The starting design was a 66-residue minibinder, with a short strand and two helices, set against a DUF427 domain-containing protein from Burkholderiaceae.

Target: MRAVAFSFPAPGLTPPEGETMSDAADPRLEIVPNRHRVRVIHRGITYADSHGALTVREAGLPDIHYLPRGDVNMRRLVKSGVTSACPFRGQAVHFDLQTEDGVIENAAWSYEEPKEAAAVLAHYVAFDVARVDSLVETS

Starting design: EERVISNRGLSEREKILIRLRRYADFYEGLLNPEDFEGYSDEEIIKNADYFLEKIKELYEELKALQ

In silico complex, binder last:
Amino acid sequence: MRAVAFSFPAPGLTPPEGETMSDAADPRLEIVPNRHRVRVIHRGITYADSHGALTVREAGLPDIHYLPRGDVNMRRLVKSGVTSACPFRGQAVHFDLQTEDGVIENAAWSYEEPKEAAAVLAHYVAFDVARVDSLVETS
Amino acid sequence: EERVISNRGLSEREKILIRLRRYADFYEGLLNPEDFEGYSDEEIIKNADYFLEKIKELYEELKALQ
């Protein structure tokens, strides 16, 4: 049994001490427009250049910038066959980045069928900033 | 005229720690089969093994920096 629905007692009753209701606080996740120009650059080559990025903020984690596919050099991204999942965003497909210096494995990902809560991320791509030279924000 | 808002260089240690956390999140998500509707258990296990192996490699890289 994966999930159990809990309910509070009838009106006028005090909830049990130490009740096991699901945690009321989920990790905070915000998706906001990035008002800056966002570029992804590796070895002097620009692989993404966007004024329409979305920034995902998650508590305890560095921000992740998602770039619309129209602003990404998608010809250099090859699906790797690796998938992953996020409870809020859904299933991600992963990409290798083809560069002049070789292939950067698992350099990017995208949610092809995002869950309703993250529907705005449809057709956006995130790059792993630890695998490229820089992700640059400019005003 | 453009003004750089962010372009912070990451140390090798910072890069490894970011990747470890990210791959741990990807791995943890694969442990929820409701998020992988339409995939067989065999496919889920294959993808989880990929991320576990990457986590192990990154941990060894982190140890090597000390």

All structures and binding outcomes described here were computed, and none was measured.

The binder's strand paired backbone to backbone with target E137 and S139, while binder E2 formed salt bridges with target R37 and R39. On the first helix, R22 paired with target D128, F26 lay against target S84, H94 and W109, and L30 touched S84. The loop between the helices ran past target Q91 and K115. From the second helix, N47 hydrogen-bonded to target T83, Y50 and F51 covered target V82, and Y50 and K54 engaged target E105.

Each design was compared with its parent, the best design up to that point.

## Design 1: D35G

D35G improved predicted binding over the starting design. The loop aspartate had made a salt bridge with target K115 and a backbone hydrogen bond to target Q91, whereas glycine only grazed target A85. Nearby, binder Y39 traded packing against target T83 for a hydrogen bond. The contacts do not readily explain the gain, though glycine's backbone freedom may have eased the loop. D35G was carried forward.

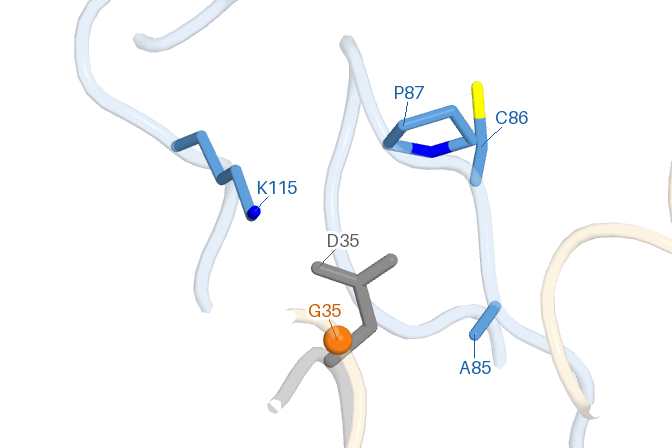
D35G beside target A85, C86, P87 and K115, with the old side chain in gray, the new residue in orange and target residues in blue. The close-ups each come from a single predicted structure, whose polar contacts are dashed; a bond that most other predictions lack is treated as absent in the text.

## Design 2: L30Q

Introducing L30Q lowered the computed affinity, and the parent stood. Leucine on the first helix had rested against target S84, and with glutamine the binder could not be placed reliably. A polar amide is probably a poor replacement for this nonpolar contact.

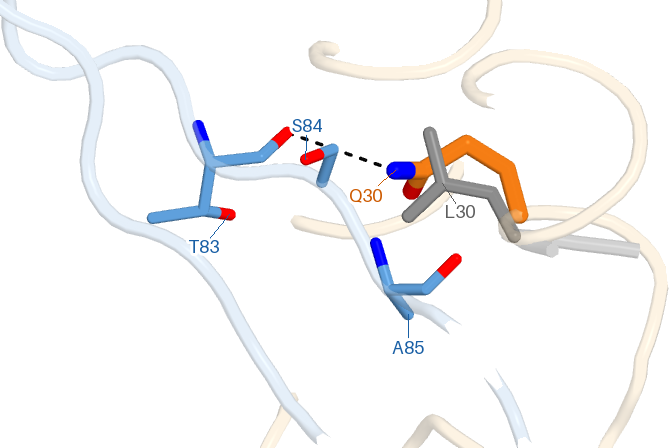
L30Q with target T83, S84 and A85.

## Design 3: F26K

F26K was predicted to impair binding severely and was dropped. The phenyl ring had fitted against target S84, H94 and W109, while the lysine design had no dependable bound structure. Histidine and tryptophan offer broad faces to a ring, and a flexible, charged chain presumably could not cover them in the same way.

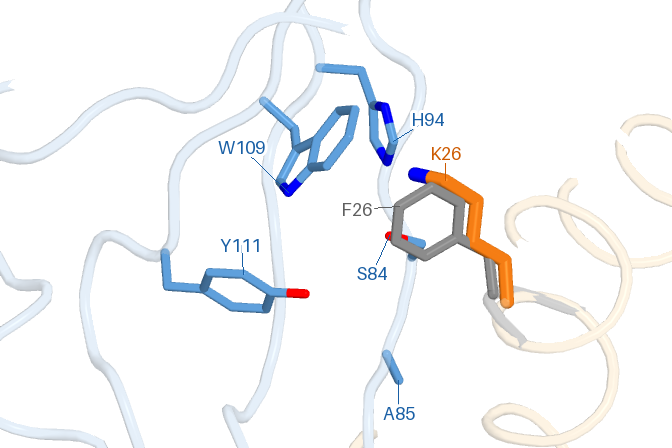
F26K laid onto the parent's pose, among target S84, A85, H94, W109 and Y111.

## Design 4: N47A

N47A brought a large loss of predicted affinity and was not kept. Asparagine on the second helix had packed against target T83 and hydrogen-bonded to both its backbone and its side chain. With alanine, the binder's placement became uncertain. A methyl group can make neither bond, which suggests that these polar contacts helped locate the helix.

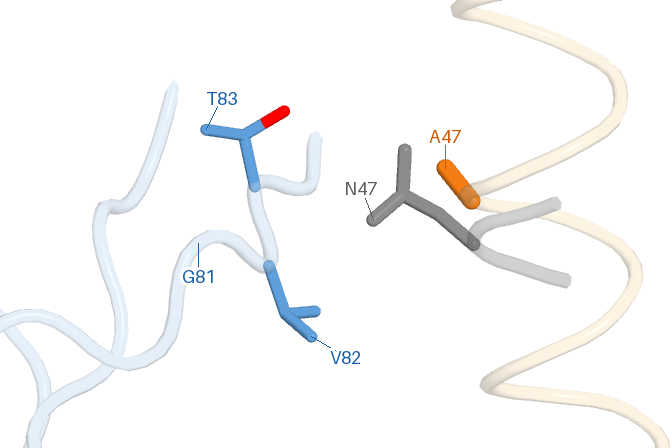
N47A next to target G81, V82 and T83.

## Design 5: R3E

With R3E, predicted binding was essentially unchanged, so the parent stayed. Arginine in the binder's strand had paired through its backbone with target S139. Glutamate instead formed a salt bridge with target R39 and touched target V136 and T138. Binder E2 took over the S139 pairing but lost its own bridge to R39, so the strand seems to have exchanged contacts for others of similar value.

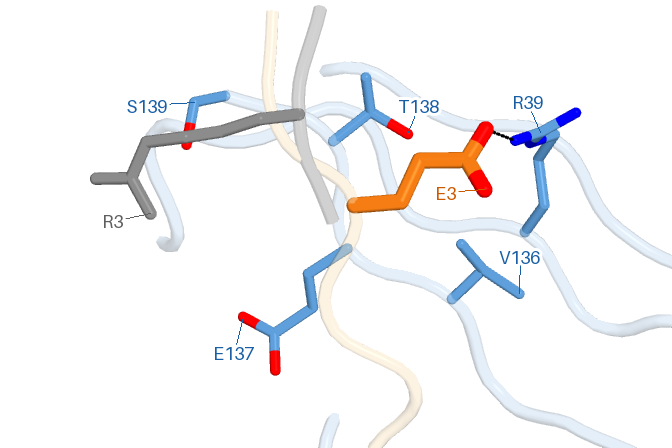
R3E with target R39 and the stretch from V136 to S139.

## Design 6: F51R

Placed in the second helix, F51R sharply reduced the modelled affinity and was discarded. Phenylalanine had contacted target V82, S84 and H94, sharing the serine and histidine with binder F26. No trustworthy pose emerged for arginine. Lost ring packing and the cost of burying a charge are both plausible causes.

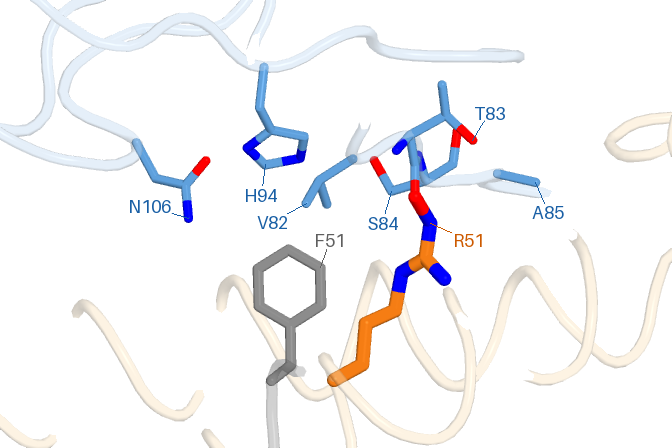
F51R among target V82, S84, H94 and their neighbours.

## Design 7: N47H

The prediction for N47H was impaired binding, and asparagine was retained. Histidine still hydrogen-bonded to the backbone of target T83 and packed against target V82 and T83, but the bond to the threonine side chain was gone. Farther off, binder E2 lost its bridge to target R39. Partial preservation of asparagine's contacts may explain why histidine cost less than alanine.

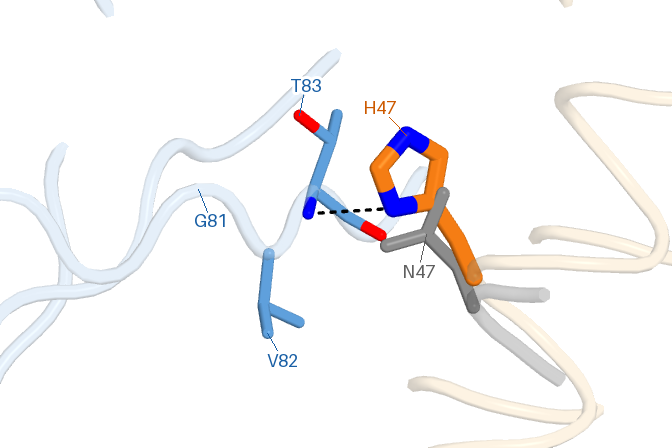
N47H alongside target G81, V82 and T83.

## Design 8: E28F

E28F came out level with the parent in predicted affinity and was not adopted. This glutamate on the first helix had no steady contact with the target, and phenylalanine merely brushed target V4. Added hydrophobic surface apparently offered little without a surface close enough to cover.

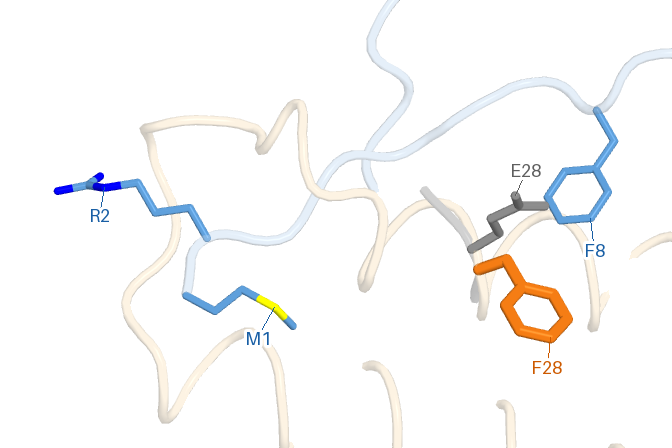
E28F with target M1, R2 and F8.

## Design 9: Y50N

Y50N greatly weakened predicted binding, leaving the parent in place. Tyrosine on the second helix had lain across target V82, E105 and N106 and hydrogen-bonded to E105. The asparagine design could not be positioned with confidence. Although asparagine can form hydrogen bonds, it probably lacked the reach and packing area of the ring.

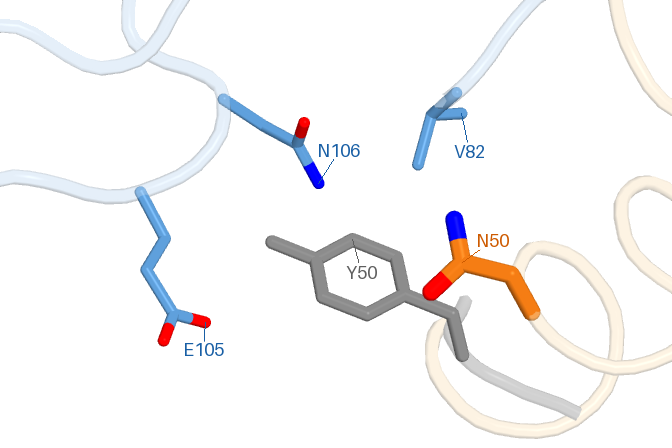
Y50N near target V82, E105 and N106.

## Design 10: L30Y

Introduced into the binder, L30Y compromised the expected affinity and was set aside. Leucine's contact with target S84 gave way to an uncertain pose, as it had with glutamine. Both a polar amide and a bulky phenol fared worse, suggesting that this site suits a nonpolar side chain of moderate size.

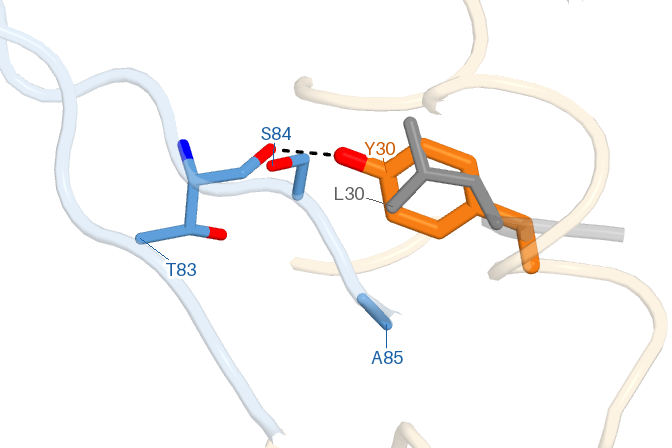
L30Y beside target T83, S84 and A85.

## Design 11: N32D

N32D gave a predicted improvement and joined D35G in the parent. Asparagine in the connecting loop had only skimmed target P87, while aspartate packed against it. Binder E34 also reached P87, and binder L30 gained contact with target A85. The two side chains are nearly the same size and no new salt bridge appeared, so the benefit may have come from a better seated loop.

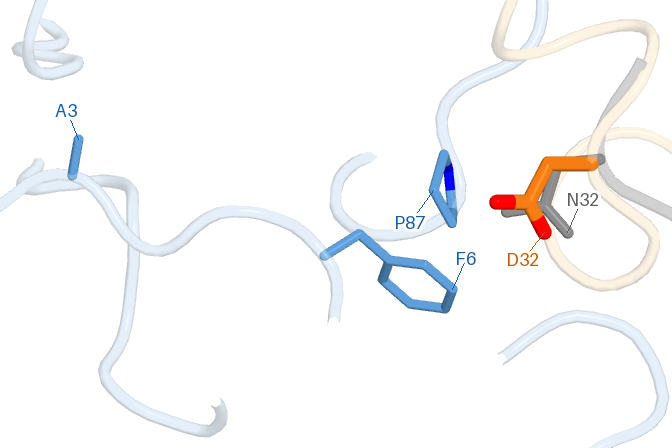
N32D with target A3, F6 and P87.

## Design 12: Y39M

Y39M produced a gain in predicted affinity and was carried forward. The loop tyrosine had hydrogen-bonded to target T83, Q91 and the backbone of S84, and methionine kept only the packing against Q91. However, the backbones of binder G35 and E37 now bonded to Q91, and E37 formed a salt bridge with target K115. Some contacts at the binder's N-terminus were lost. A slimmer, flexible side chain may have let the loop settle enough to outweigh the losses.

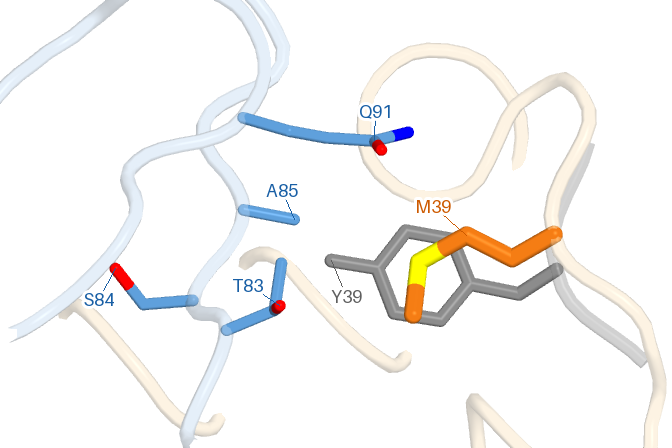
Y39M among target T83, S84, A85 and Q91.

## Design 13: L10F

Predicted binding improved with L10F, and this design became the parent. Leucine, in the loop before the first helix, had made no lasting target contact. Phenylalanine reached target P62 and V129, and the binder's N-terminus regained contacts with target R37 and S139. Unlike the ring at position 28, this one had a nonpolar patch well within reach, which probably explains the gain.

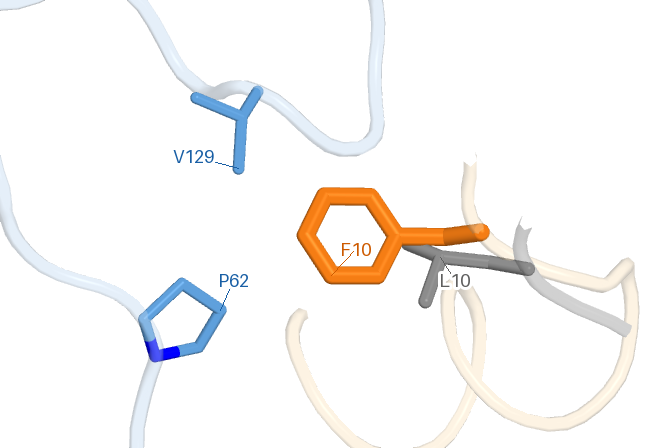
L10F next to target P62 and V129.

## Design 14: Y23N

Introducing Y23N left the computed affinity about the same, and the parent was retained. Tyrosine on the first helix had packed against target N106 and hydrogen-bonded to it, whereas asparagine scarcely reached it. The same substitution had been very costly at position 50, so a tyrosine's value evidently depended on its surroundings.

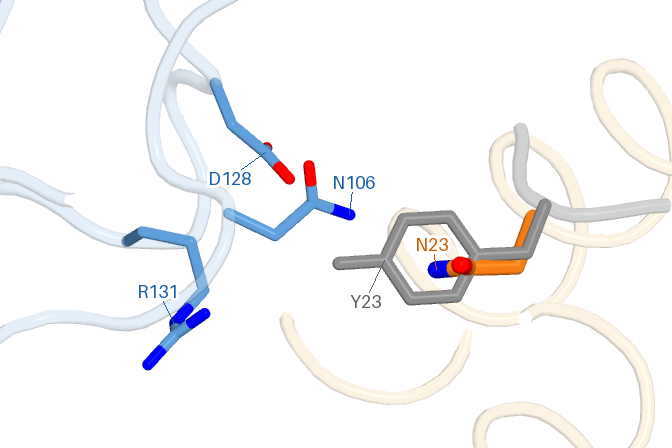
Y23N with target N106, D128 and R131.

## Design 15: D25L

D25L was predicted to make little difference and was not kept. Aspartate on the first helix had touched target M1 and sat near the like charge of target E58. Leucine made only glancing contact with target E58, L61 and A85, and binder E37 lost its bridge to target K115. Any relief from repulsion may have been offset by the lost contacts.

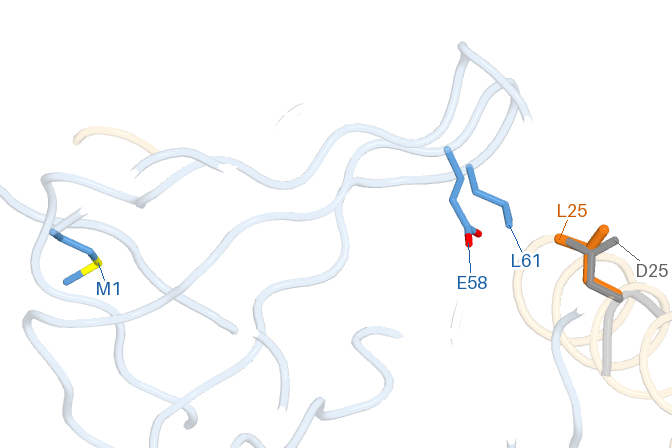
D25L near target M1, E58 and L61.

## Design 16: R21L

R21L roughly matched the parent's predicted affinity and did not replace it. Arginine on the first helix had leaned on target L61 and hydrogen-bonded to the backbone of target A59. Leucine kept the L61 contact without the bond, suggesting that nonpolar packing sufficed here, though a new bridge from binder E34 to target K115 may have compensated.

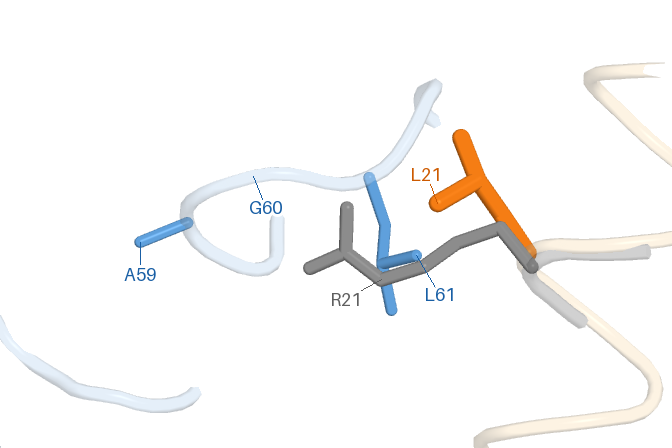
R21L beside target A59, G60 and L61.

## Design 17: E37K

E37K left predicted binding about where it was, and the parent stood. The loop glutamate had formed a salt bridge with target K115 and a backbone hydrogen bond to target Q91. Lysine preserved the backbone bond, while binder E34 took over the bridge to K115. That handover may explain why a charge reversal was tolerated.

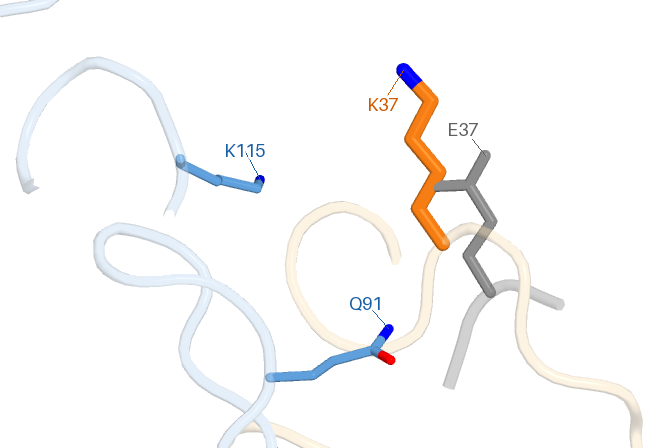
E37K with target Q91 and K115.

## What the predictions favor

The best design carried L10F+N32D+D35G+Y39M. It was predicted to bind far better than the starting design, with a confidently modelled interface.

Final design: EERVISNRGFSEREKILIRLRRYADFYEGLLDPEGFEGMSDEEIIKNADYFLEKIKELYEELKALQ

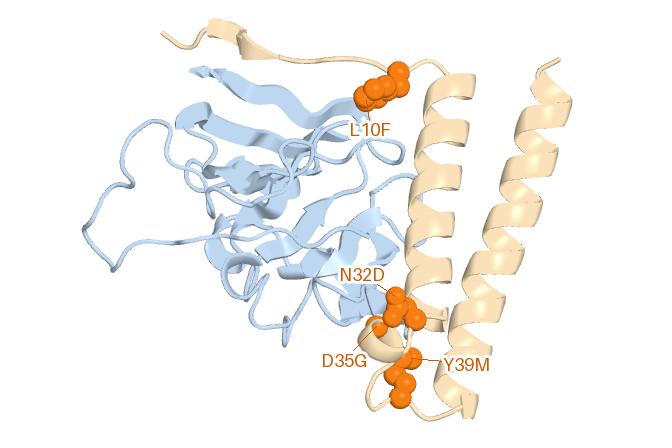
The whole final complex, with the target in pale blue, the binder in pale orange and the side chains that differ from the start as orange spheres.

Among the positions tested, binder F26, N47, Y50 and F51 carried the interface. The predictions favor aromatic rings at 26 and 51 over the target surface formed by V82, S84, H94 and W109, with a medium-sized nonpolar residue such as leucine at 30. They also favor tyrosine at 50, reaching target V82 and E105, and asparagine at 47, hydrogen-bonding to target T83.

Around this core, the predictions favor phenylalanine at 10 against target P62 and V129. In the connecting loop, aspartate at 32, glycine at 35 and methionine at 39 appear to help the binder lie along target P87 and Q91. Binder positions 3, 21, 23, 25, 28 and 37 each tolerated the one substitution tried, without benefit.

The changes to avoid, by these predictions, are positive charges in place of the rings at 26 and 51, a short side chain at 50, a polar or bulky one at 30, and replacements at 47 that give up hydrogen bonding to target T83.